Engineer: The site we want to cover is largely greasy, with charged side chains along its edges, so a binder has to bury hydrocarbon without stranding polar groups away from water. The target is the biotin carboxyl carrier protein of acetyl-CoA carboxylase from [Eubacterium] infirmum, and the binder is a 73-residue minibinder.

Target sequence: MEVKKRVKELIEIFETSGLSEMEFEADGLKLKLKKTCADTSSDMCEAVPSRPNAVSKAVKTESKTEEDESSKEYIKSLLVGTLYLAPNPESKPFVKVGSKVKEGETMCIIEAMKMMNELKAPYNLVVKNILQNDGDMVEFDQNIYEVERC

Starting binder: GGESLADLVARLRRLVRRNARRMPPTYLEGADFPLNVLEQFANGEIDDEEIAEDAIENLAAIFRKFKERLRSQ

This is the structural model for those sequences.
Amino acid sequence: MEVKKRVKELIEIFETSGLSEMEFEADGLKLKLKKTCADTSSDMCEAVPSRPNAVSKAVKTESKTEEDESSKEYIKSLLVGTLYLAPNPESKPFVKVGSKVKEGETMCIIEAMKMMNELKAPYNLVVKNILQNDGDMVEFDQNIYEVERC
Amino acid sequence: GGESLADLVARLRRLVRRNARRMPPTYLEGADFPLNVLEQFANGEIDDEEIAEDAIENLAAIFRKFKERLRSQ
């Protein structure tokens, strides 16, 4: 595949999103953006969020589901690539459920672009769950760990 | 014109930079890596097209997610 052609496609993706500068109206093609931003209040329909926790809360009284919004945080991948939970195949994982991790400590590696990219804790945290397996392919912004800030 | 790969990559970096205040920090951090790779490829420091293609795929994923994030707000 020709790399130059692919880079042109990336530029198009960015520009068609209306991110070029301030959604400048000089383009004339930004009519839709104006309409969705200022004009109509009918888009409130899709702002219906996500009350999913209210629905499936017909719950079994397992005392595990209290922290619905304030303490649920996720560590997400910054890259599309292969996830490694340990520094080497024979090594212990960087973290496990219950691990306390300080800001800046490595939690996993994402291999992308033939490089090993360390994912570091963005704050002091406790690992509550591991949502992906060693060797899995992960996408950008994919949840890898469920954590609780400490 | 200015159709060189290096020119296109430079334009792409400027687009990201101009929108930096609207992007979550993790998106900016994630984009910096593949942009550096593409610059090295355009400079001839990296010859492997697979690495350049992977960098492109990473940027595409970020841009699509950012676009979807803006549309859902």

Analyst: Every structure and binding effect here comes from computation, not measurement. The binder's first and third helices lie against a helical stretch of the target, from V3 to F14. Its second and third helices meet the target's loops at L78 to V80, M113 and F140. Each step edits the incumbent, meaning the best design so far, and is judged against it.

Engineer: The first step is I56->D, in the third helix. Would that bind more weakly than the starting design, or more strongly?

Analyst: Probably neither; the predictions are roughly equal. Isoleucine packs against the target's R6, V7 and L10. Aspartate gives up V7 but forms a salt bridge with R6, which may repay the lost packing. The starting design stays.

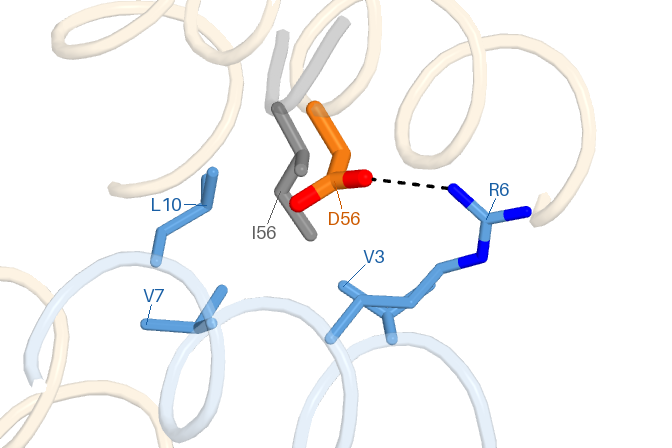
I56->D beside the target's R6, V7 and L10, with the old side chain gray, the new one orange and target residues blue. In every panel, a dashed line is a polar contact in that particular model; the text goes by what most predictions agree on, which may be fewer bonds.

Engineer: Hypothetically, would N19->L in the first helix make binding worse or better?

Analyst: Neither, as modelled. Asparagine touches the target's F14 and L19, while leucine keeps only F14, and the binder's K67 loses the target's S17. The greasier side chain finds no new partner, and we keep asparagine.

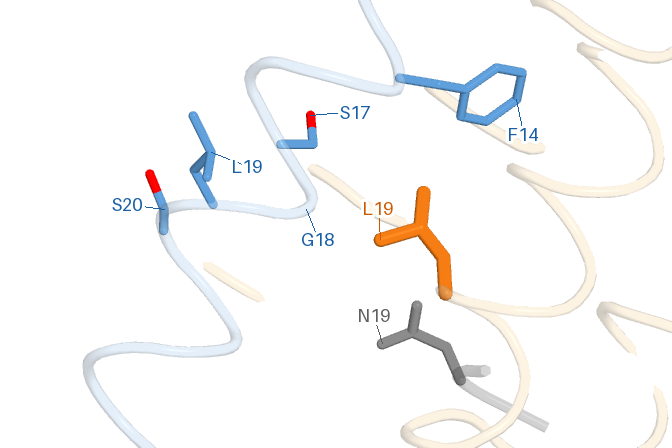
N19->L near the target's F14, S17 and L19.

Engineer: We have to decide what to keep. Should D48->N with A55->E bind worse than the incumbent?

Analyst: Yes, far worse by prediction, and the variant has no reliable placement on the target. The binder's D48, in a loop, only grazes the target's K114, whereas A55 in the third helix sits against the target's M113. Forcing a larger, charged group against that methionine could be costly, but the edits are not separated.

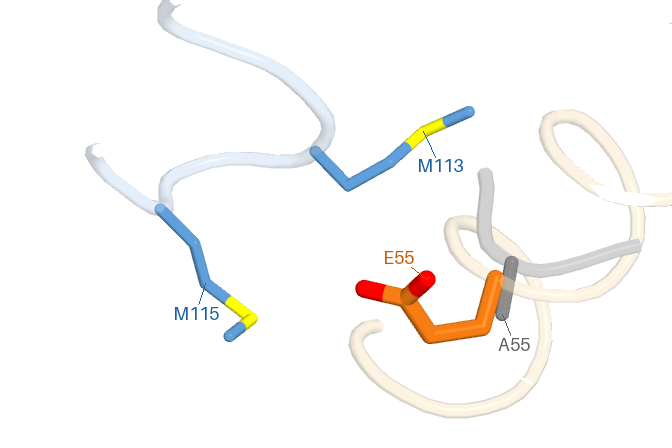
A55->E with the target's M113 and M115.

Engineer: Is complex formation favoured or disfavoured by T26->H with D54->E?

Analyst: Favoured, the predictions say. In the second helix, threonine touches only the target's L78. Histidine also reaches K76 and F140 and hydrogen-bonds to D141. In the third helix, glutamate preserves aspartate's hydrogen bond to the target's M113 backbone and adds contact with A112. The binder's F33 loses the target's M115. Extra reach plausibly helps, though neither edit can claim the gain alone. Both enter the incumbent.

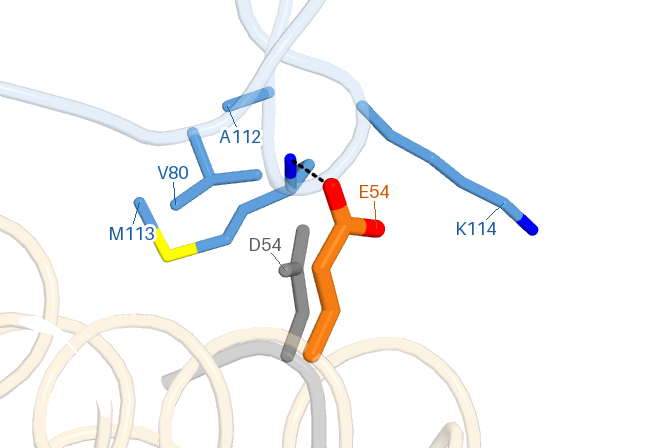
D54->E beside the target's A112, M113 and K114.

Engineer: Would N58->L with A60->S, both in the third helix, bind more weakly or more strongly?

Analyst: More weakly, by prediction. Asparagine hydrogen-bonds to the target's V80 backbone. Leucine touches L79 and V80 but cannot make that bond, which may leave a backbone group covered and unpaired. Position 60 only brushes the target's L10 with either side chain. I suspect the lost bond, without being able to clear the serine.

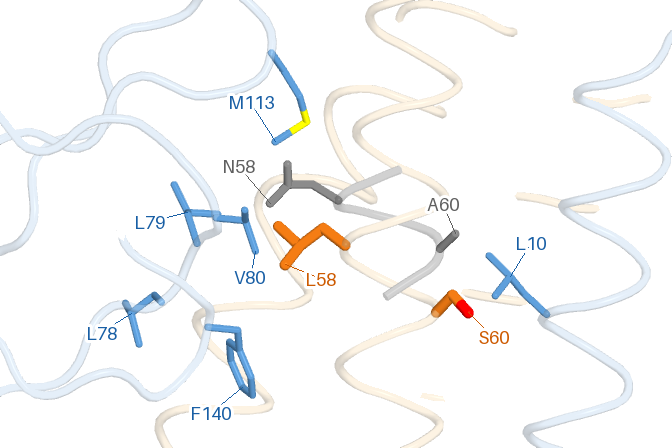
N58->L and A60->S with the target's L10, L79 and V80.

Engineer: And would N58->Q alone make the binder worse or better?

Analyst: Better, as computed. Glutamine keeps the bond to the target's V80 backbone, and its extra methylene brings it against L79 and M113. Elsewhere the binder's M23 gains the target's F14, while A55 loses M113. The likely benefit is more packing with the polar partner still satisfied. Q58 joins the incumbent.

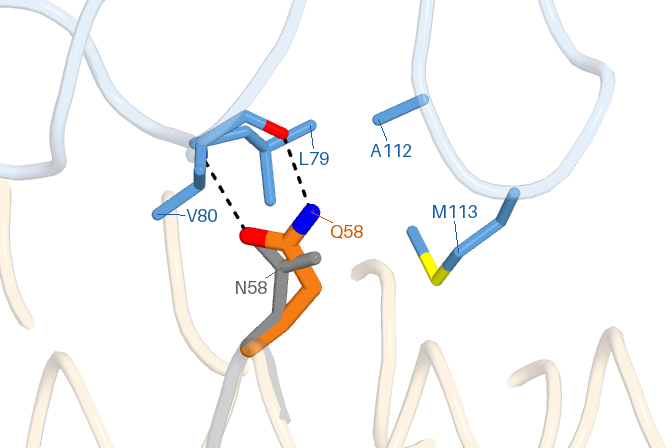
N58->Q among the target's L79, V80 and M113.

Engineer: Should we expect E3->Y with E29->Y to bind worse?

Analyst: Yes, the predicted loss is large. Position 3, in the binder's opening loop, keeps its backbone hydrogen bond to the target's K4. In the second helix, E29 rests on the target's L78, which tyrosine hardly reaches. The binder's H26 also loses the target's K76. The rings add no evident packing, but these changes don't fully explain so large a drop.

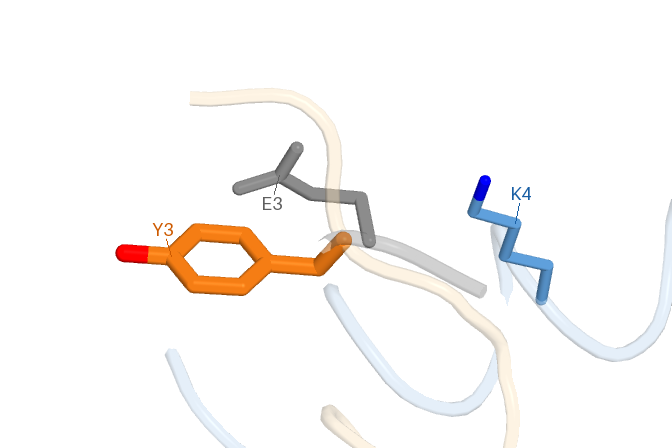
E3->Y next to the target's K4.

Engineer: Do H26->N and Q58->N together favour or disfavour the complex?

Analyst: They strongly disfavour it in the model. Asparagine at 26 still bonds to the target's D141, and asparagine at 58 to its V80 backbone. However, the former loses K76 and F140, and the latter L79 and M113. This suggests that the packing around those bonds matters. The change at 58 undoes a known predicted gain, while the share from 26 is uncertain.

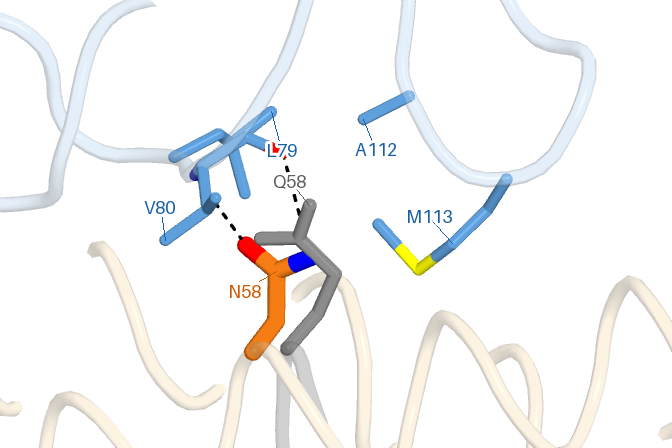
Q58->N with the target's L79, V80 and M113.

Engineer: Would F33->M in the second helix weaken binding or strengthen it?

Analyst: Weaken it, the model suggests. Phenylalanine lies on the target's L79 and N117. Methionine keeps both and adds L78, so the contacts don't account for the loss. Perhaps a flat, rigid ring fits here better than a flexible chain.

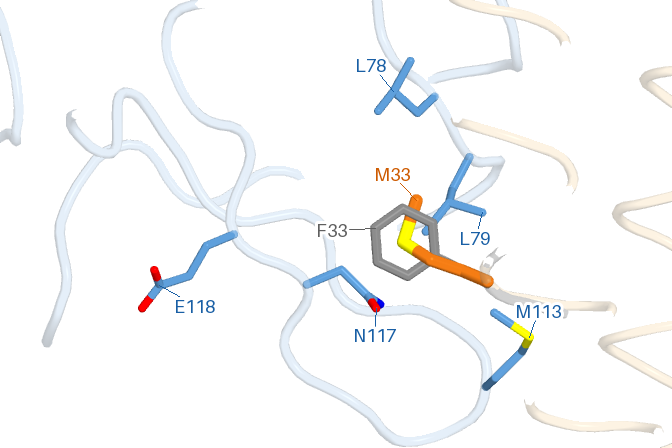
F33->M beside the target's L78, L79 and N117.

Engineer: Suppose we make I62->V in the third helix. Worse or better?

Analyst: Worse, as predicted. Both side chains touch the target's F140, but valine is a carbon smaller. The binder's H26 also loses F140, and its L15 loses the target's I11. My inference is that isoleucine's bulk supports the packing around that ring.

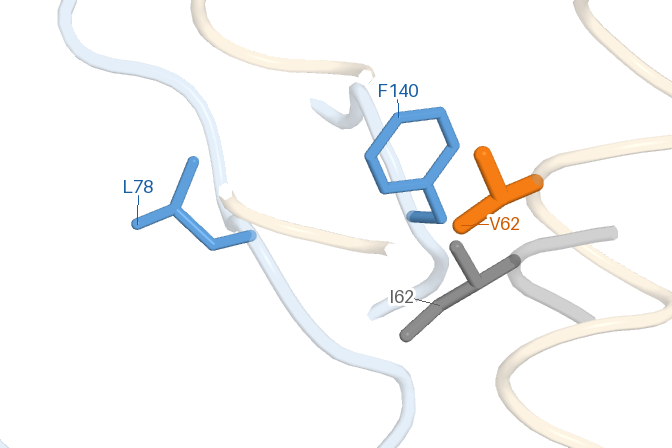
I62->V with the target's L78 and F140.

Engineer: Should L15->M in the first helix bind worse than the incumbent?

Analyst: No, it is expected to bind about the same. Both residues meet the target's I11, F14 and E15. This spot seems to accept either hydrophobic shape, and leucine stays.

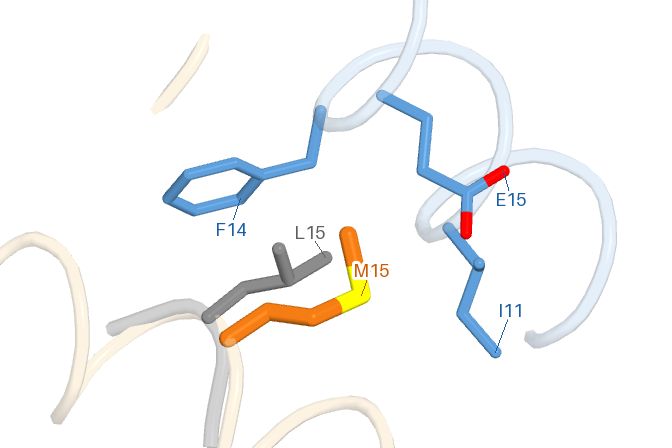
L15->M against the target's I11, F14 and E15.

Engineer: Is the complex favoured or disfavoured by V16->E with G30->V?

Analyst: Heavily disfavoured in the prediction, with no dependable bound arrangement. In the first helix, V16 lightly touches the target's F14. In the second, G30 just reaches its L78 and L79. Glutamate brings charge near a greasy surface, and valine needs room that glycine does not. Either could be responsible.

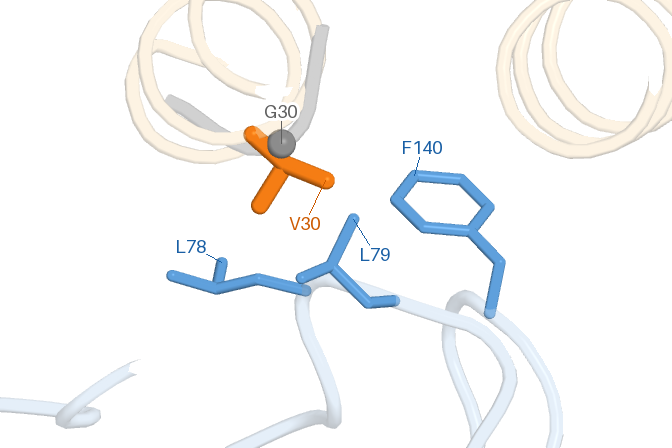
G30->V, laid onto the earlier design's pose, near the target's L78, L79 and F140.

Engineer: Would F63->L in the third helix bind more weakly or more strongly?

Analyst: Probably neither; they are computed to be about level. Phenylalanine contacts the target's L10 and F14, and leucine contacts I13 and F14. The binder's V16 gains F14 as its F66 loses it. Hydrophobic contacts seem simply to be traded, so F63 remains.

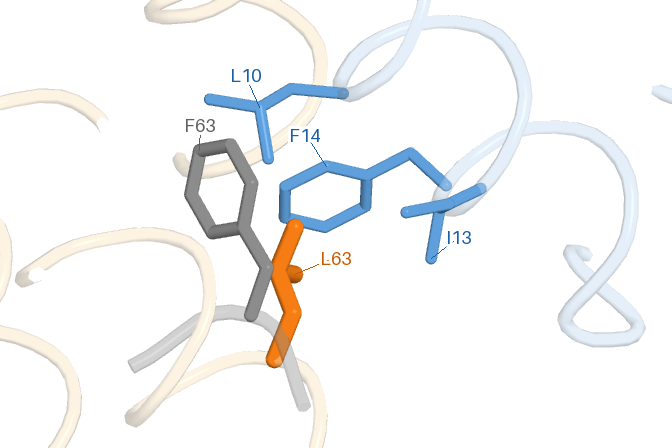
F63->L among the target's L10, I13 and F14.

Engineer: Would E3->P with A61->I make for worse binding or better?

Analyst: Better, according to the model. Proline preserves the backbone bond to the target's K4 and might stiffen the binder's loop. In the third helix, alanine barely reaches the target's V80 and F140, whereas isoleucine settles onto V80. The binder's K65 gains a salt bridge with the target's D141, though M23 loses F14. Filling space beside V80 is a plausible cause, but it is not isolated. Both edits are carried forward.

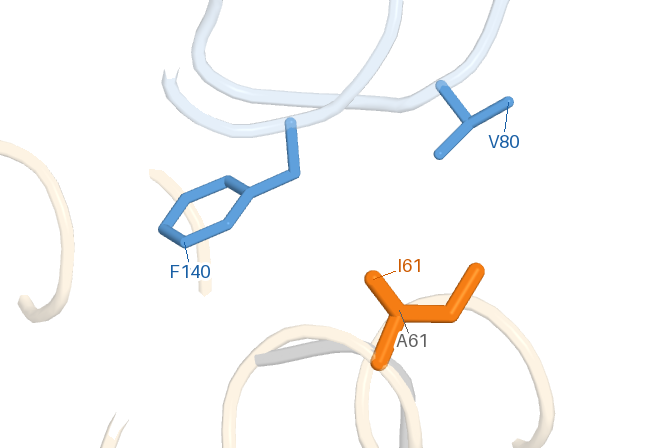
A61->I near the target's V80 and F140, with the old binder laid onto the new pose.

Engineer: Should N19->Q bind worse than this incumbent?

Analyst: No, about the same by prediction. Asparagine now touches only the target's F14, and glutamine adds its L19, while the binder's F66 loses F14. Since leucine also made little difference, this position appears tolerant. N19 stays.

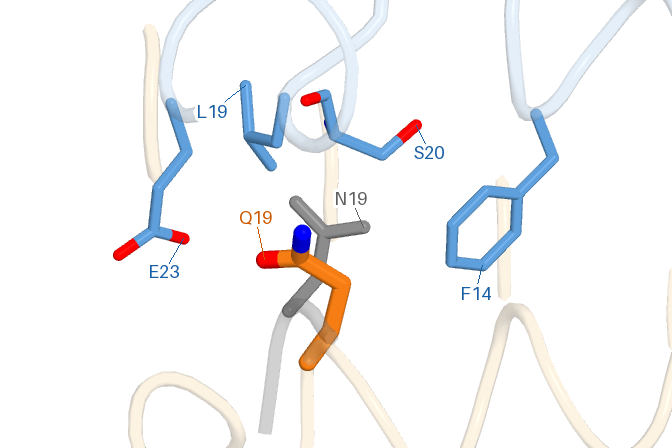
N19->Q beside the target's F14 and L19.

Engineer: Do L5->M and I56->E favour or disfavour complex formation?

Analyst: Neither; the modelled binding hardly moves. In the first helix, leucine touches the target's V3, K4 and V7, and methionine keeps only K4. Glutamate at 56 retains R6 and V7 but loses V3 and L10. The binder's K65 also loses its salt bridge. The contacts don't explain why this costs so little, and the incumbent is unchanged.

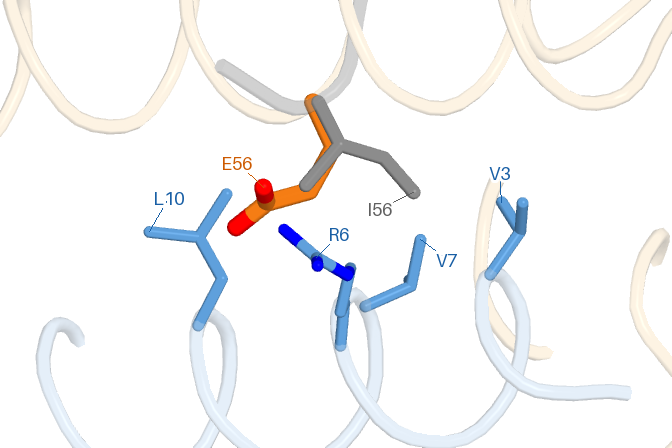
I56->E with the target's V3, R6, V7 and L10.

Engineer: Would R22->H with L59->W bind more weakly or more strongly?

Analyst: Much more weakly, as computed. The binder's R22, in the first helix, lies on the target's M22, while histidine finds no lasting contact. In the third helix, leucine touches the target's L10, and tryptophan adds F14. Yet the binder's L12, L15 and H26 lose the target's L10, I11 and F140 respectively. The big ring may displace its neighbours, although the lost arginine could matter too.

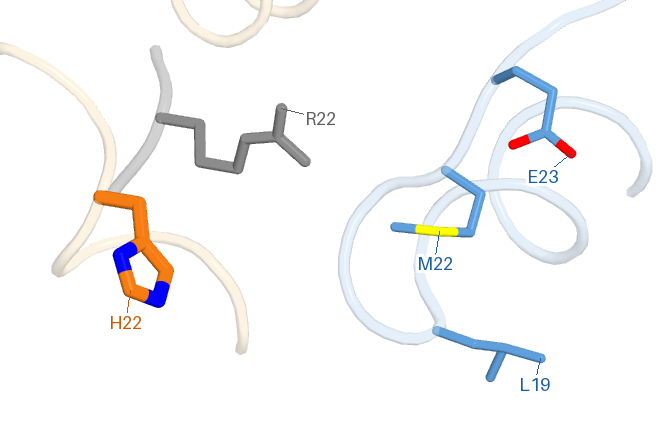
R22->H near the target's L19, M22 and E23.

Engineer: What about F33->N with Q58->Y: worse or better?

Analyst: Far worse in the prediction, which yields no trustworthy pose. F33 had covered the target's L78, L79 and N117, and Q58 had bonded to its V80 backbone amid L79 and M113. Asparagine offers little hydrophobic surface, and tyrosine may be too bulky to reproduce glutamine's fit. I can't divide the blame.

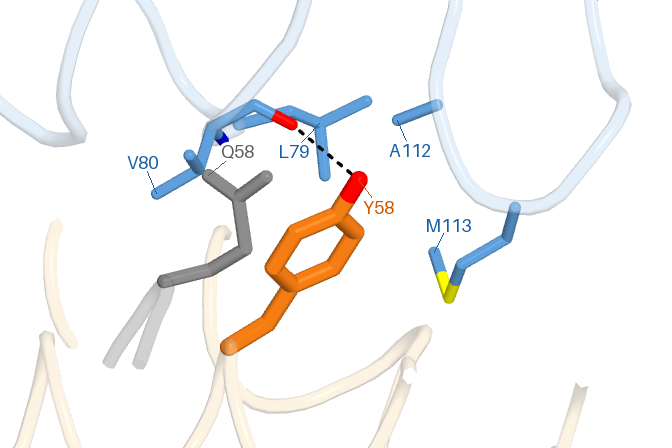
Q58->Y with the target's L79, V80 and M113.

Engineer: Should L38->Y with A52->Y bind worse than the incumbent?

Analyst: Yes, much worse, the model says. In the second helix, L38 skims the target's V7, and tyrosine meets L10. In the third, A52 touches the target's V3, and tyrosine adds R6 and a hydrogen bond to V3's backbone. However, the binder's V37 loses the target's M113, and I56 loses V7. The added bulk may disturb the wider fit despite the new contacts.

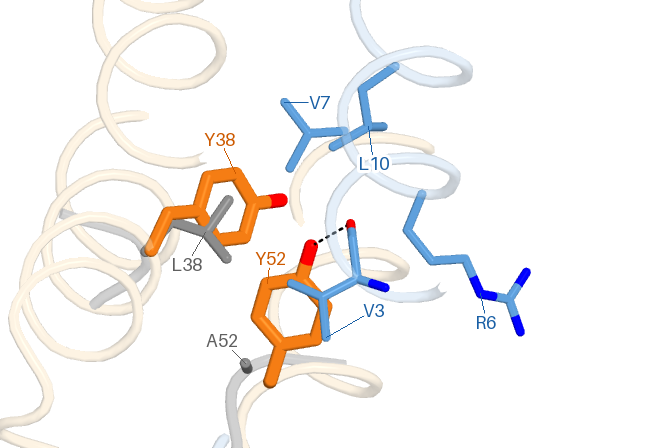
A52->Y and L38->Y with the target's V3, R6, V7 and L10.

Engineer: Which design comes out best overall?

Analyst: The incumbent carrying E3->P, T26->H, D54->E, N58->Q and A61->I. It is predicted to bind far better than the start, with a confidently modelled interface.

Final binder: GGPSLADLVARLRRLVRRNARRMPPHYLEGADFPLNVLEQFANGEIDDEEIAEEAIEQLAIIFRKFKERLRSQ

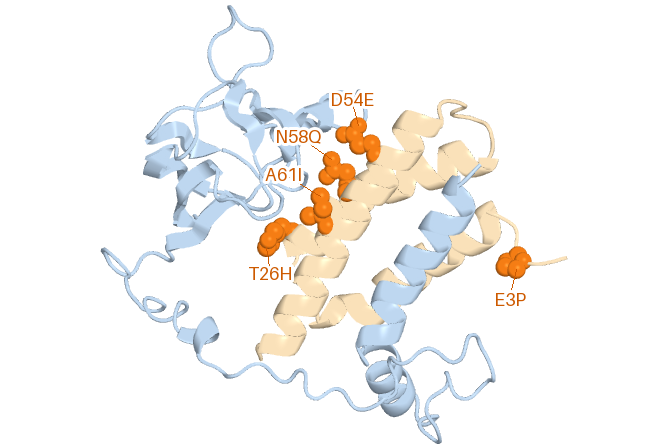
The whole final complex, with the target pale blue, the binder pale orange and side chains that differ from the start as orange spheres.

Engineer: So what does this target want from a binder?

Analyst: The predictions favour close packing combined with hydrogen bonds on the target's loops. The best-supported choices are glutamine at binder position 58, bonding to the target's V80 backbone, phenylalanine at 33 over L79, and isoleucine at 62 against F140. They also favour histidine at 26 by the target's D141, glutamate at 54 by M113, isoleucine at 61 on V80 and proline at 3, though each arrived with another edit.

The target's V3 to F14 stretch is covered by hydrophobic binder residues at 5, 8, 12, 15, 56, 59 and 63, with more latitude. Position 15 takes methionine, 63 takes leucine and 56 even takes an acid beside the target's R6, all without predicted gain.

The predictions argue against shrinking 58 or 62, or giving up the hydrogen bond at 58. Less certainly, since these edits came in pairs, they warn against charge at 16 or 55, valine at 30, and large rings at 38, 52 or 59.